# A nanobody against a DjlA N-terminal domain-containing protein

A phenylalanine on a target loop sat at the center of this site, with helices alongside offering hydrophobic patches and charged side chains. The target was a co-chaperone DjlA N-terminal domain-containing protein from Rhodothermales.

Target sequence: MIERDFLLRQVHQLAQVLAAVIGRRGEGDHVEAEEALAEGLQSTLGVRLDRLRAMSRPEVTALVSEDGAVSAEKAVALADVLSEDAEAEGRVRARWLYEAALAVGGPVPFDVQARLDALPEG

Starting nanobody (VHH): QVQLQESGGGLVQPGGSLRLSCIASGRTSDINTMGWFRQVPGKERTFVSGIRLSVGRTYYVNSVKGRFTISRDRAKNTVYLQMNSLKPEDTAVYYCAASGFYDYYTYWGQGTQVTVSS

Predicted complex (target, then binder):
């Protein structure tokens, strides 16, 4: 029906993945946090976590693009999830996705730059 | 569609503390992020702190890390900024901000003055 509704559903699903990962890690359930991350990405985007950790910048940018244009909402949502990856390679992709969202030049959450700045170096 | 009301500002000595509150009303289900900005006369509003409401992750500008703590009460649609170890440089009008989930429009409160002076 409306592309906006589908996009928002994916963004909400990614937010639920984020909440599950954070919750499991806060309980000390690191294996379950990894599983929640992998399962959530597969369910929402059809992408394996180990593949996503290996994607190039253009490939990961394409994953959040519609008709060649980055969706800032989807980029931020996926970056948020990957910012919680225990592996540095996931967090590298999170950095690239935050940068892509900011580069769009349209509306983003007012704290996206702070989220990007909070990522570990590397 | 969203209204924000700040409270808790005032005059305090250096080293003192204040707690700001911001109550959100209206279509609060669309709010994704809440936070605080501050403004000194003649300058642009600058980010101080933010919280992602669904997950509770918090962010701070470097100059306030370790001194300020943002928190939320989801049941009351309220966000707090606990400001400890206040310095004269923290003197500003503090604005509550909220960003929508779907359009990222920023809603602003009217501001509350914080003055740190001996």
């Amino acid at each position: 029906m409306i592309e906006r509704d589908f996009l928002l559903r994916q963004v909400h699903q990614l937010a639920q993945v984020l909440a599950a990962v954070i919750g499991r890690r806060g309980e000390g359930d690191h294996v379950e946090a990894e599983e929640a991350l992998a399962e959530g990405l597969q369910s929402t985007l059809g992408v394996r976590l180990d593949r996503l950790r290996a994607m190039s910048r253009p490939e990961v940018t394409a994953l959040v693009s519609e008709d060649g244009a980055v969706s800032a909402e989807k980029a931020v949502a996926l970056a948020d999830v990957l910012s919680e990856d225990a592996e540095a390679e996931g967090r590298v992709r999170a950095r690239w996705l935050y940068e892509a969202a900011l580069a769009v030049g349209g509306p983003v959450p007012f704290d996206v730059q702070a989220r990007l700045d909070a990522l570990p170096e590397g | 569609q969203v209204q924000l009301q700040e409270s808790g500002g005032g005059l305090v000595q250096p080293g003192g503390s204040l707690r700001l509150s911001c109550i959100a009303s209206g279509r609060t289900s669309d709010i994704n992020t809440m936070g605080w900005f501050r403004q000194v006369p003649g300058k642009e509003r600058t980010f101080v702190s933010g919280i992602r409401l669904s997950v509770g992750r918090t962010y701070y500008v470097n100059s306030v890390k370790g001194r300020f703590t943002i928190s939320r009460d989801r049941a009351k649609n309220t966000v707090y900024l606990q400001m400890n170890s206040l310095k004269p440089e923290d003197t500003a009008v503090y604005y509550c901000a909220a960003s929508g989930f779907y359009d990222y429009y920023t809603y602003w409160g009217q501001g509350t003055q914080v003055t740190v002076s001996s």

All structures and outcomes here were predicted by a model, and none was measured. Numbering runs sequentially along each chain, without an antibody scheme, and residues belong to the nanobody unless assigned to the target.

Initially, Thr33, Phe37, Phe47, Ala97 and Ser99 surrounded that phenylalanine, target Phe110. Each trial was built on and compared with the working design, the best so far.

## The target loop and its flanking helices

Trial 1 made Tyr104Trp/Thr106Asp in CDR3, where Tyr104 lay against target Glu73, Pro107, Val108 and Pro109, and Thr106 grazed target Phe110. The pair was predicted to weaken binding greatly. No reliable pose emerged. A carboxylate beside the target's aromatic ring may have been costly, though neither substitution was isolated.

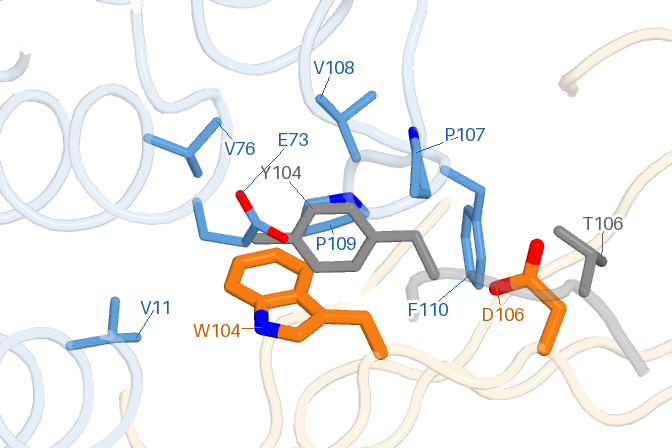
Tyr104Trp/Thr106Asp near target Glu73 and Pro107 through Phe110, with old side chains gray, new ones orange and target residues blue. The close-ups each come from a single predicted structure, whose polar contacts are dashed; only those that persist from model to model count as bonds in the text.

Trial 2 combined Asn32Leu/Arg57Asn. Asn32 in CDR1 brushed target Arg115, while Arg57 in CDR2 rested on target Ile22 and formed a salt bridge with target Glu84. The variant came out far behind in the prediction. It could not be placed confidently, perhaps because short, neutral asparagine cannot replace that bridge.

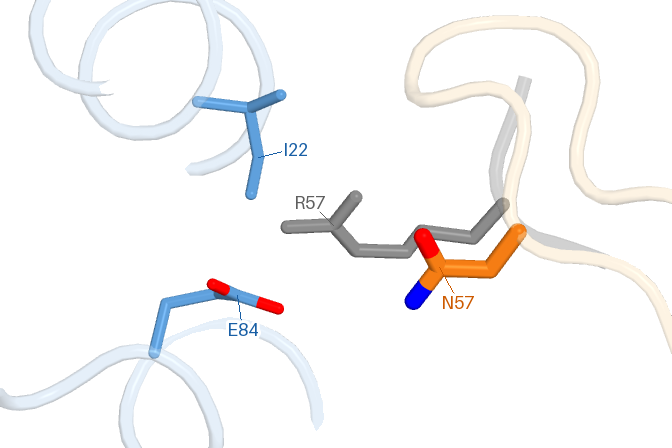
Arg57Asn with target Ile22 and Glu84.

Trial 3 introduced Arg52Phe/Tyr102Phe. Arg52 in CDR2 made a salt bridge with target Asp80 beside the like-charged target Arg115; Tyr102 in CDR3 touched target Leu8 and hydrogen-bonded to target His12. The change was predicted to destabilize the complex. Phe52 met target Leu18, Asp80 and Arg115, and Phe102 met target Arg4, Leu7, Leu8 and Glu73. Arg57 left target Ile22 and gained a hydrogen bond to target Ser83. Covering an aspartate while removing its charge partner was a plausible cost.

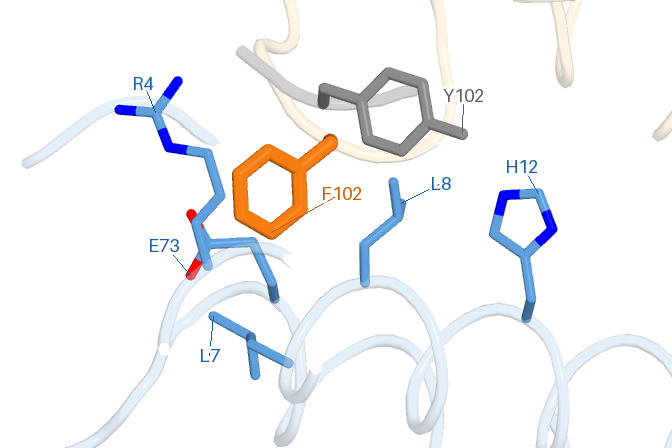
Tyr102Phe among target Arg4, Leu7, Leu8, His12 and Glu73.

Trial 4, Asn32Ile/Tyr104Asn, replaced the asparagine skimming target Arg115 and the tyrosine covering target Pro107 through Pro109. It was predicted to be severely damaging, and gave no dependable pose. Prolines pair well with aromatic rings, so losing the tyrosine probably mattered.

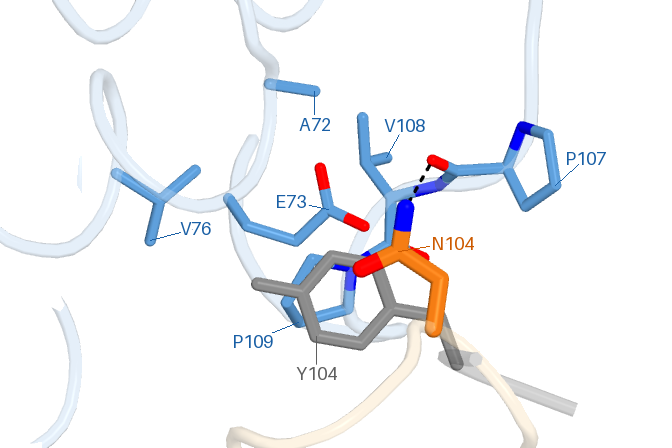
Tyr104Asn beside target Glu73, Pro107, Val108 and Pro109.

Trial 5 made Thr33Val/Val55Leu. Thr33 in CDR1 touched target Phe110 and hydrogen-bonded to target Arg115; Val55 in CDR2 sat on target Leu18, Ala19 and Ile22. The pair was predicted to diminish binding. Leu55 kept the same partners, Val33 contacted target Phe110 and Asp111 without a hydrogen bond, and Arg52 lost its packing against target Asp80. This suggested that position 33 needed a polar group for its charged neighbors.

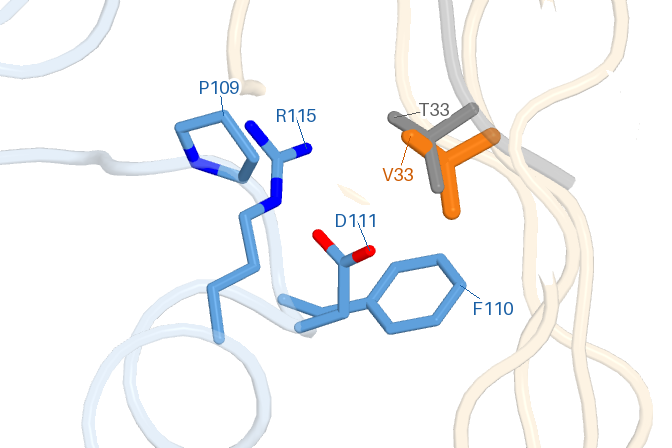
Thr33Val with target Phe110, Asp111 and Arg115.

Trial 6 tested Tyr59Leu/Phe101Pro. Tyr59 in CDR2 lay along target Ala114, Arg115 and Ala118, and Phe101 in CDR3 scarcely reached target Val11. The substitutions were predicted to be tolerated, leaving the design about level. Leu59 traded target Ala118 for target Asp111, Pro101 made no lasting contact, and Arg52 again lost packing against target Asp80. Neither ring seemed essential here, but the starting design was kept.

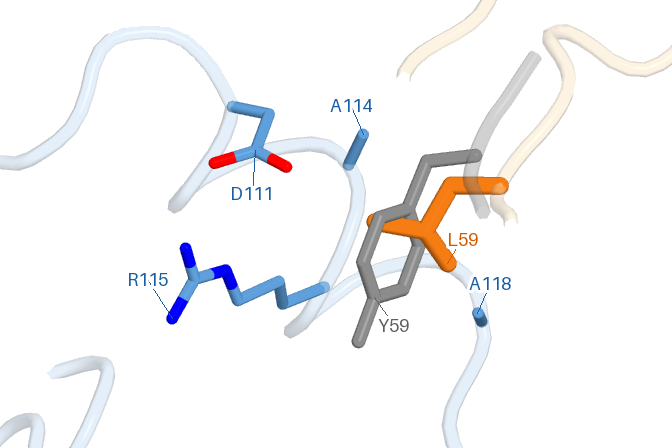
Tyr59Leu against target Asp111, Ala114, Arg115 and Ala118.

Trial 7, Tyr102His/Thr106Asn, changed the tyrosine on target Leu8 and His12 and the threonine at the edge of target Phe110. It came out behind in the prediction. His102 retained only target Leu8, and Asn106 brushed target Val108 and Phe110. Thr33 gained a hydrogen bond to target Asp111 and Ser99 reached target Pro109, so the contacts gave no clear explanation.

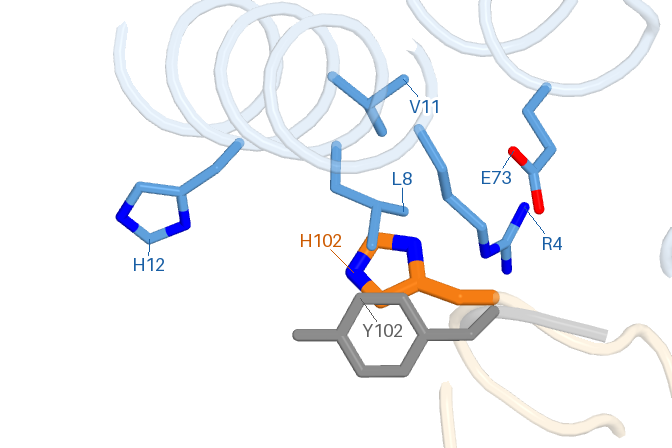
Tyr102His near target Leu8 and His12.

## The pocket for target Phe110 and the CDR2 edge

Trial 8 made Thr33Ile/Ala98Asp. Thr33 joined target Phe110 and Arg115, while Ala98 in CDR3 only grazed the ring. The pair was predicted to destabilize the complex severely, and no trustworthy pose remained. Losing the hydroxyl, burying a charge, or both could have been responsible.

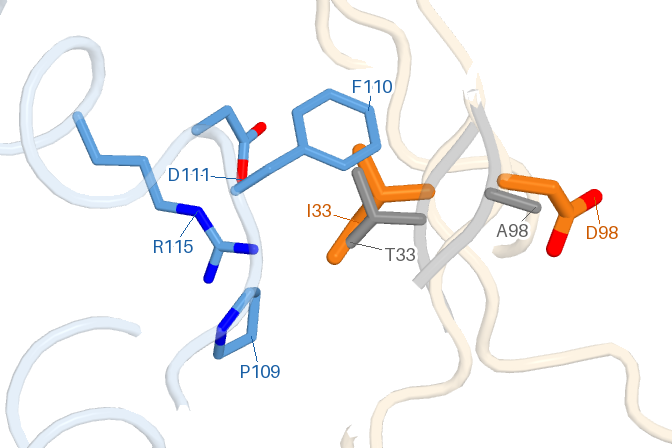
Thr33Ile/Ala98Asp around target Phe110, Asp111 and Arg115.

In trial 9, Gly35Trp/Ala98Met enlarged a CDR1 and a CDR3 residue that both lightly touched target Phe110. The variant came out far behind in the prediction, with no confident placement. The added bulk probably filled space that the target's ring needed.

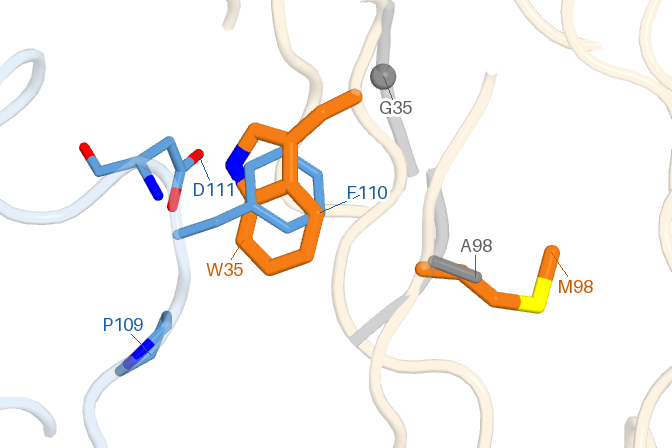
Gly35Trp/Ala98Met laid onto the earlier design's pose, with target Pro109, Phe110 and Asp111.

Trial 10 applied Val55Ala/Arg57Tyr to the valine on target Leu18, Ala19 and Ile22 and the arginine paired with target Glu84. This was predicted to diminish binding sharply. The pose became uncertain, plausibly because hydrophobic surface and a salt bridge were removed together.

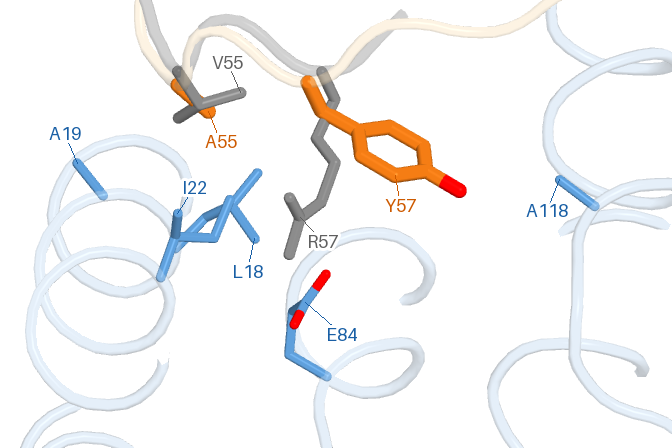
Val55Ala/Arg57Tyr with target Leu18, Ala19, Ile22 and Glu84.

Trial 11 tested Met34Trp/Ala97Val. Met34 in CDR1 hardly touched target Phe110, whereas Ala97 in CDR3 sat against it. The pair was predicted to weaken binding. Trp34 and Val97 reproduced those contacts, which left the result unexplained, though crowding within the nanobody was possible.

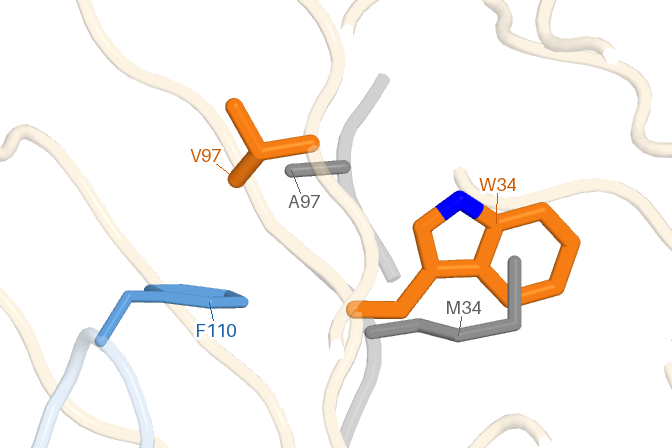
Met34Trp/Ala97Val beside target Phe110.

Trial 12, Thr33Arg/Tyr59Asn, replaced the threonine hydrogen-bonded to target Arg115 and the tyrosine lying along the same helix. It was predicted to be highly damaging, and yielded no reliable pose. Arginine may have crowded the pocket and repelled target Arg115, while asparagine offered the helix little nonpolar surface.

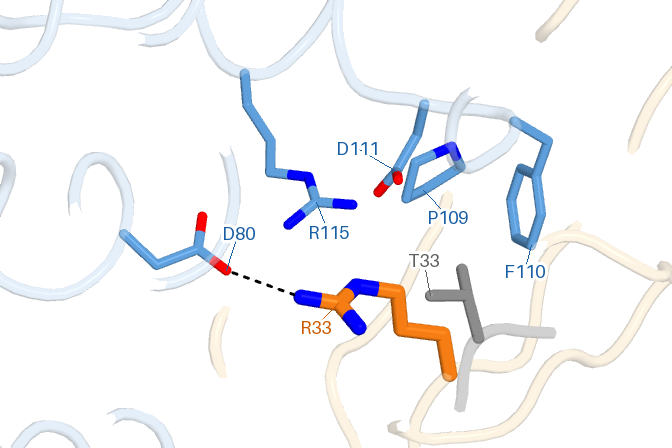
Thr33Arg near target Asp80, Phe110, Asp111 and Arg115.

Trial 13 made Arg57Phe/Tyr104Glu, changing the partner of target Glu84 and the ring on target Glu73 and Pro107 through Pro109. The pair was predicted to weaken binding greatly. No convincing pose formed. Likely costs were the missing salt bridge and a new negative charge near target Glu73.

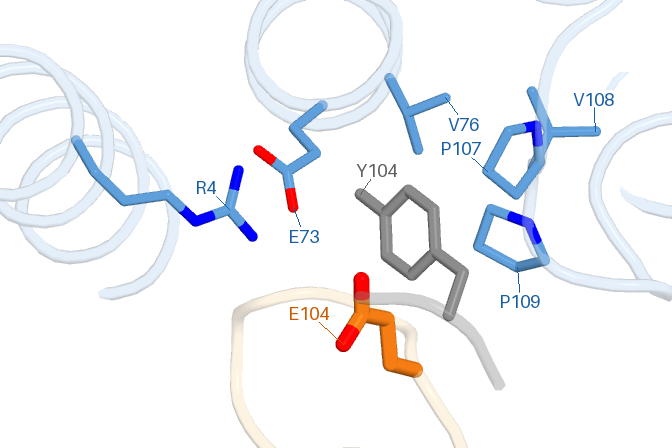
Tyr104Glu with target Glu73, Pro107, Val108 and Pro109.

Trial 14 combined Gly35Leu/Arg57Ser, at the glycine bordering target Phe110 and the arginine spanning target Ile22 and Glu84. It came out far behind in the prediction and could not be placed reliably. Pocket crowding and loss of the salt bridge both fitted earlier trials, but could not be separated.

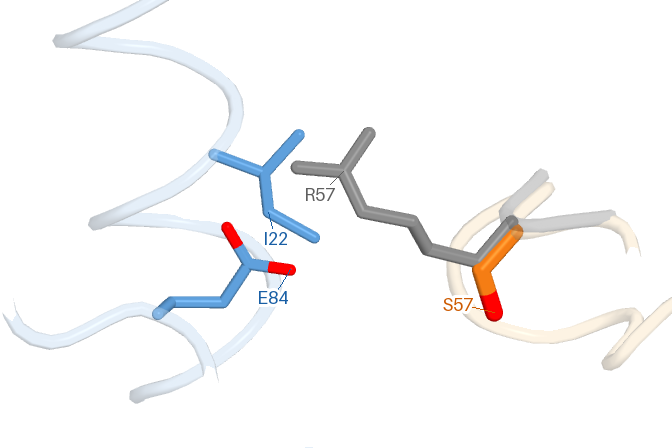
Arg57Ser laid onto the earlier design's pose, with target Ile22 and Glu84.

## The pocket rim and the target's N-terminal helix

Trial 15 introduced Thr33Asn/Tyr102Pro. Thr33 touched target Phe110 and hydrogen-bonded to target Arg115; Tyr102 touched target Leu8 and hydrogen-bonded to target His12. The pair was predicted to strengthen binding and became the working design. Asn33 kept threonine's contacts and added a hydrogen bond to target Asp111, while Pro102 touched only target Leu8. An amide can both donate and accept hydrogen bonds, which probably suited these oppositely charged neighbors, though proline may also have stiffened CDR3. The bond to target His12 appeared dispensable.

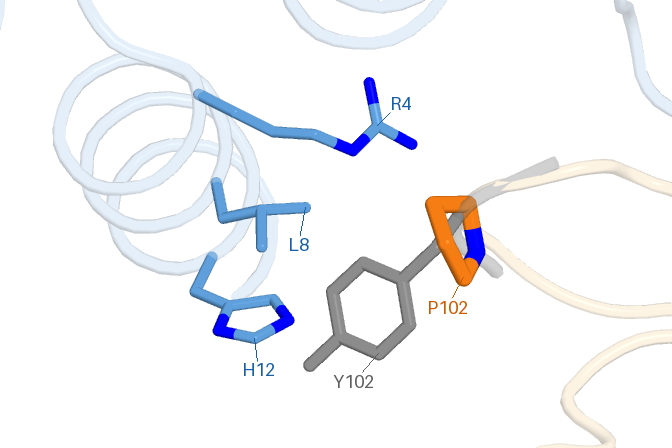
Tyr102Pro near target Arg4, Leu8 and His12.

Trial 16 made Val55Pro/Phe101Trp. In the new working design, Val55 rested on target Ile22 and Phe101 on target Val11. The change was predicted to destabilize the complex greatly. Pro55 only skimmed target Ile22, and Trp101 moved to target His12. Arg52 lost its packing against target Arg115, and Arg57 drew away from target Arg25. Proline may have distorted CDR2, although the larger ring could also have contributed.

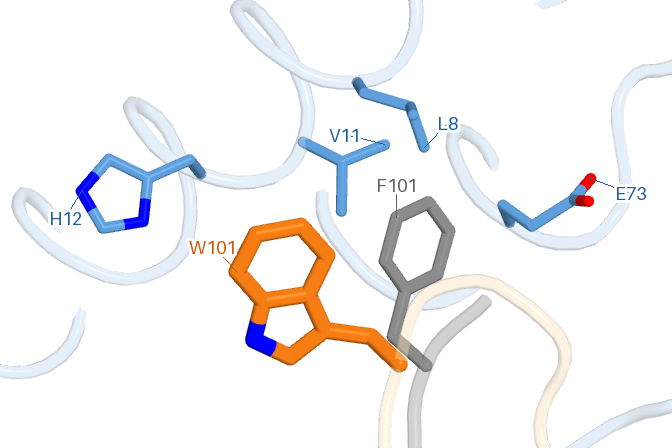
Phe101Trp among target Leu8, Val11, His12 and Glu73.

Trial 17 tested Gly50Ala/Thr106Val. Gly50 in CDR2 scarcely reached target Asp111, and Thr106 grazed target Phe110. The variant came out ahead in the prediction and was carried forward. Ala50 and Val106 now sat firmly against those respective partners. An added methyl and a hydroxyl-to-methyl swap likely improved the fit without crowding, consistent with the poorer showing of variants carrying polar Asp106 or Asn106.

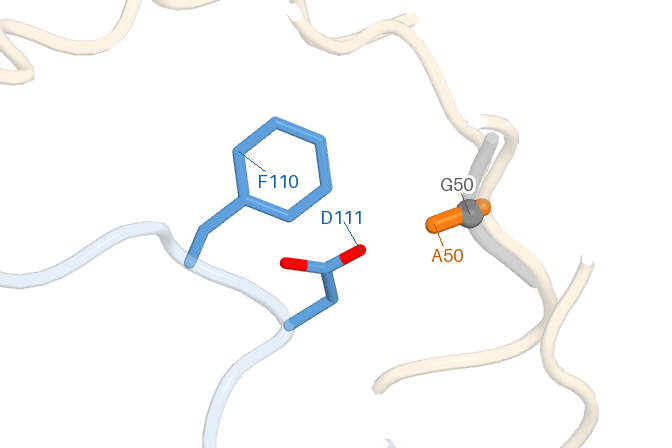
Gly50Ala beside target Phe110 and Asp111.

Trial 18 combined Tyr59Ile/Tyr104Trp. Tyr59 lay on target Ala114, Arg115 and Ala118, and Tyr104 on target Pro107 through Pro109. The pair was predicted to boost binding and was kept. Both new residues retained the same partners, so contacts alone did not explain the gain; the broader indole may have covered the prolines better. The result also pointed to Thr106Asp as the likelier problem in trial 1, although the background differed.

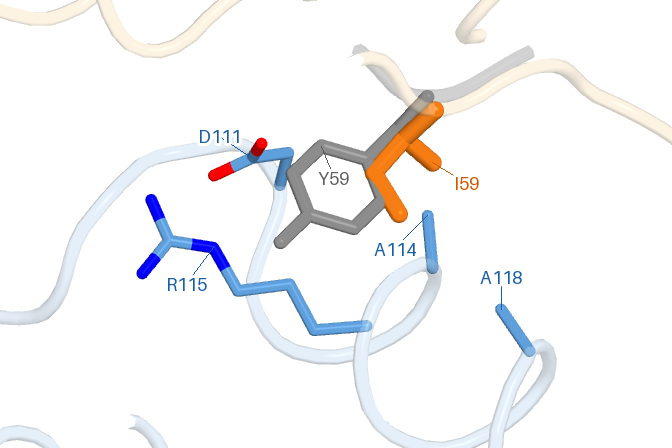
Tyr59Ile against target Asp111, Ala114, Arg115 and Ala118.

## The whole interface

The best design, Thr33Asn/Gly50Ala/Tyr59Ile/Tyr102Pro/Tyr104Trp/Thr106Val, came out far ahead of the start in the prediction, with a confidently modelled interface.

Final sequence: QVQLQESGGGLVQPGGSLRLSCIASGRTSDINNMGWFRQVPGKERTFVSAIRLSVGRTIYVNSVKGRFTISRDRAKNTVYLQMNSLKPEDTAVYYCAASGFPDWYVYWGQGTQVTVSS

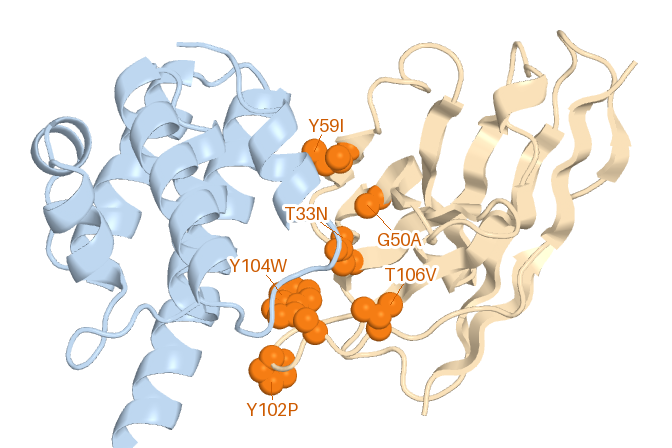
The final complex, with the target pale blue, the nanobody pale orange and substituted side chains as orange spheres.

The predictions favored a snug, mostly nonpolar pocket for target Phe110, lined by Asn33, Phe37, Ala50, Ala97, Ser99 and Val106, with a compact polar side chain at 33 to hydrogen-bond to target Asp111. Around it, they favored an aromatic at 104 over the target's prolines, hydrophobic residues at 55 and 59 on the helices, and arginines at 52 and 57 for target Asp80 and Glu84. Proline could replace the ring at 102.

Because substitutions came in pairs, these preferences remained inferences. The predictions argued against bulk at 34, 35, 97 and 98, acidic residues at 98, 104 and 106, a hydrophobic or long charged residue at 33, proline at 55, and giving up either salt bridge.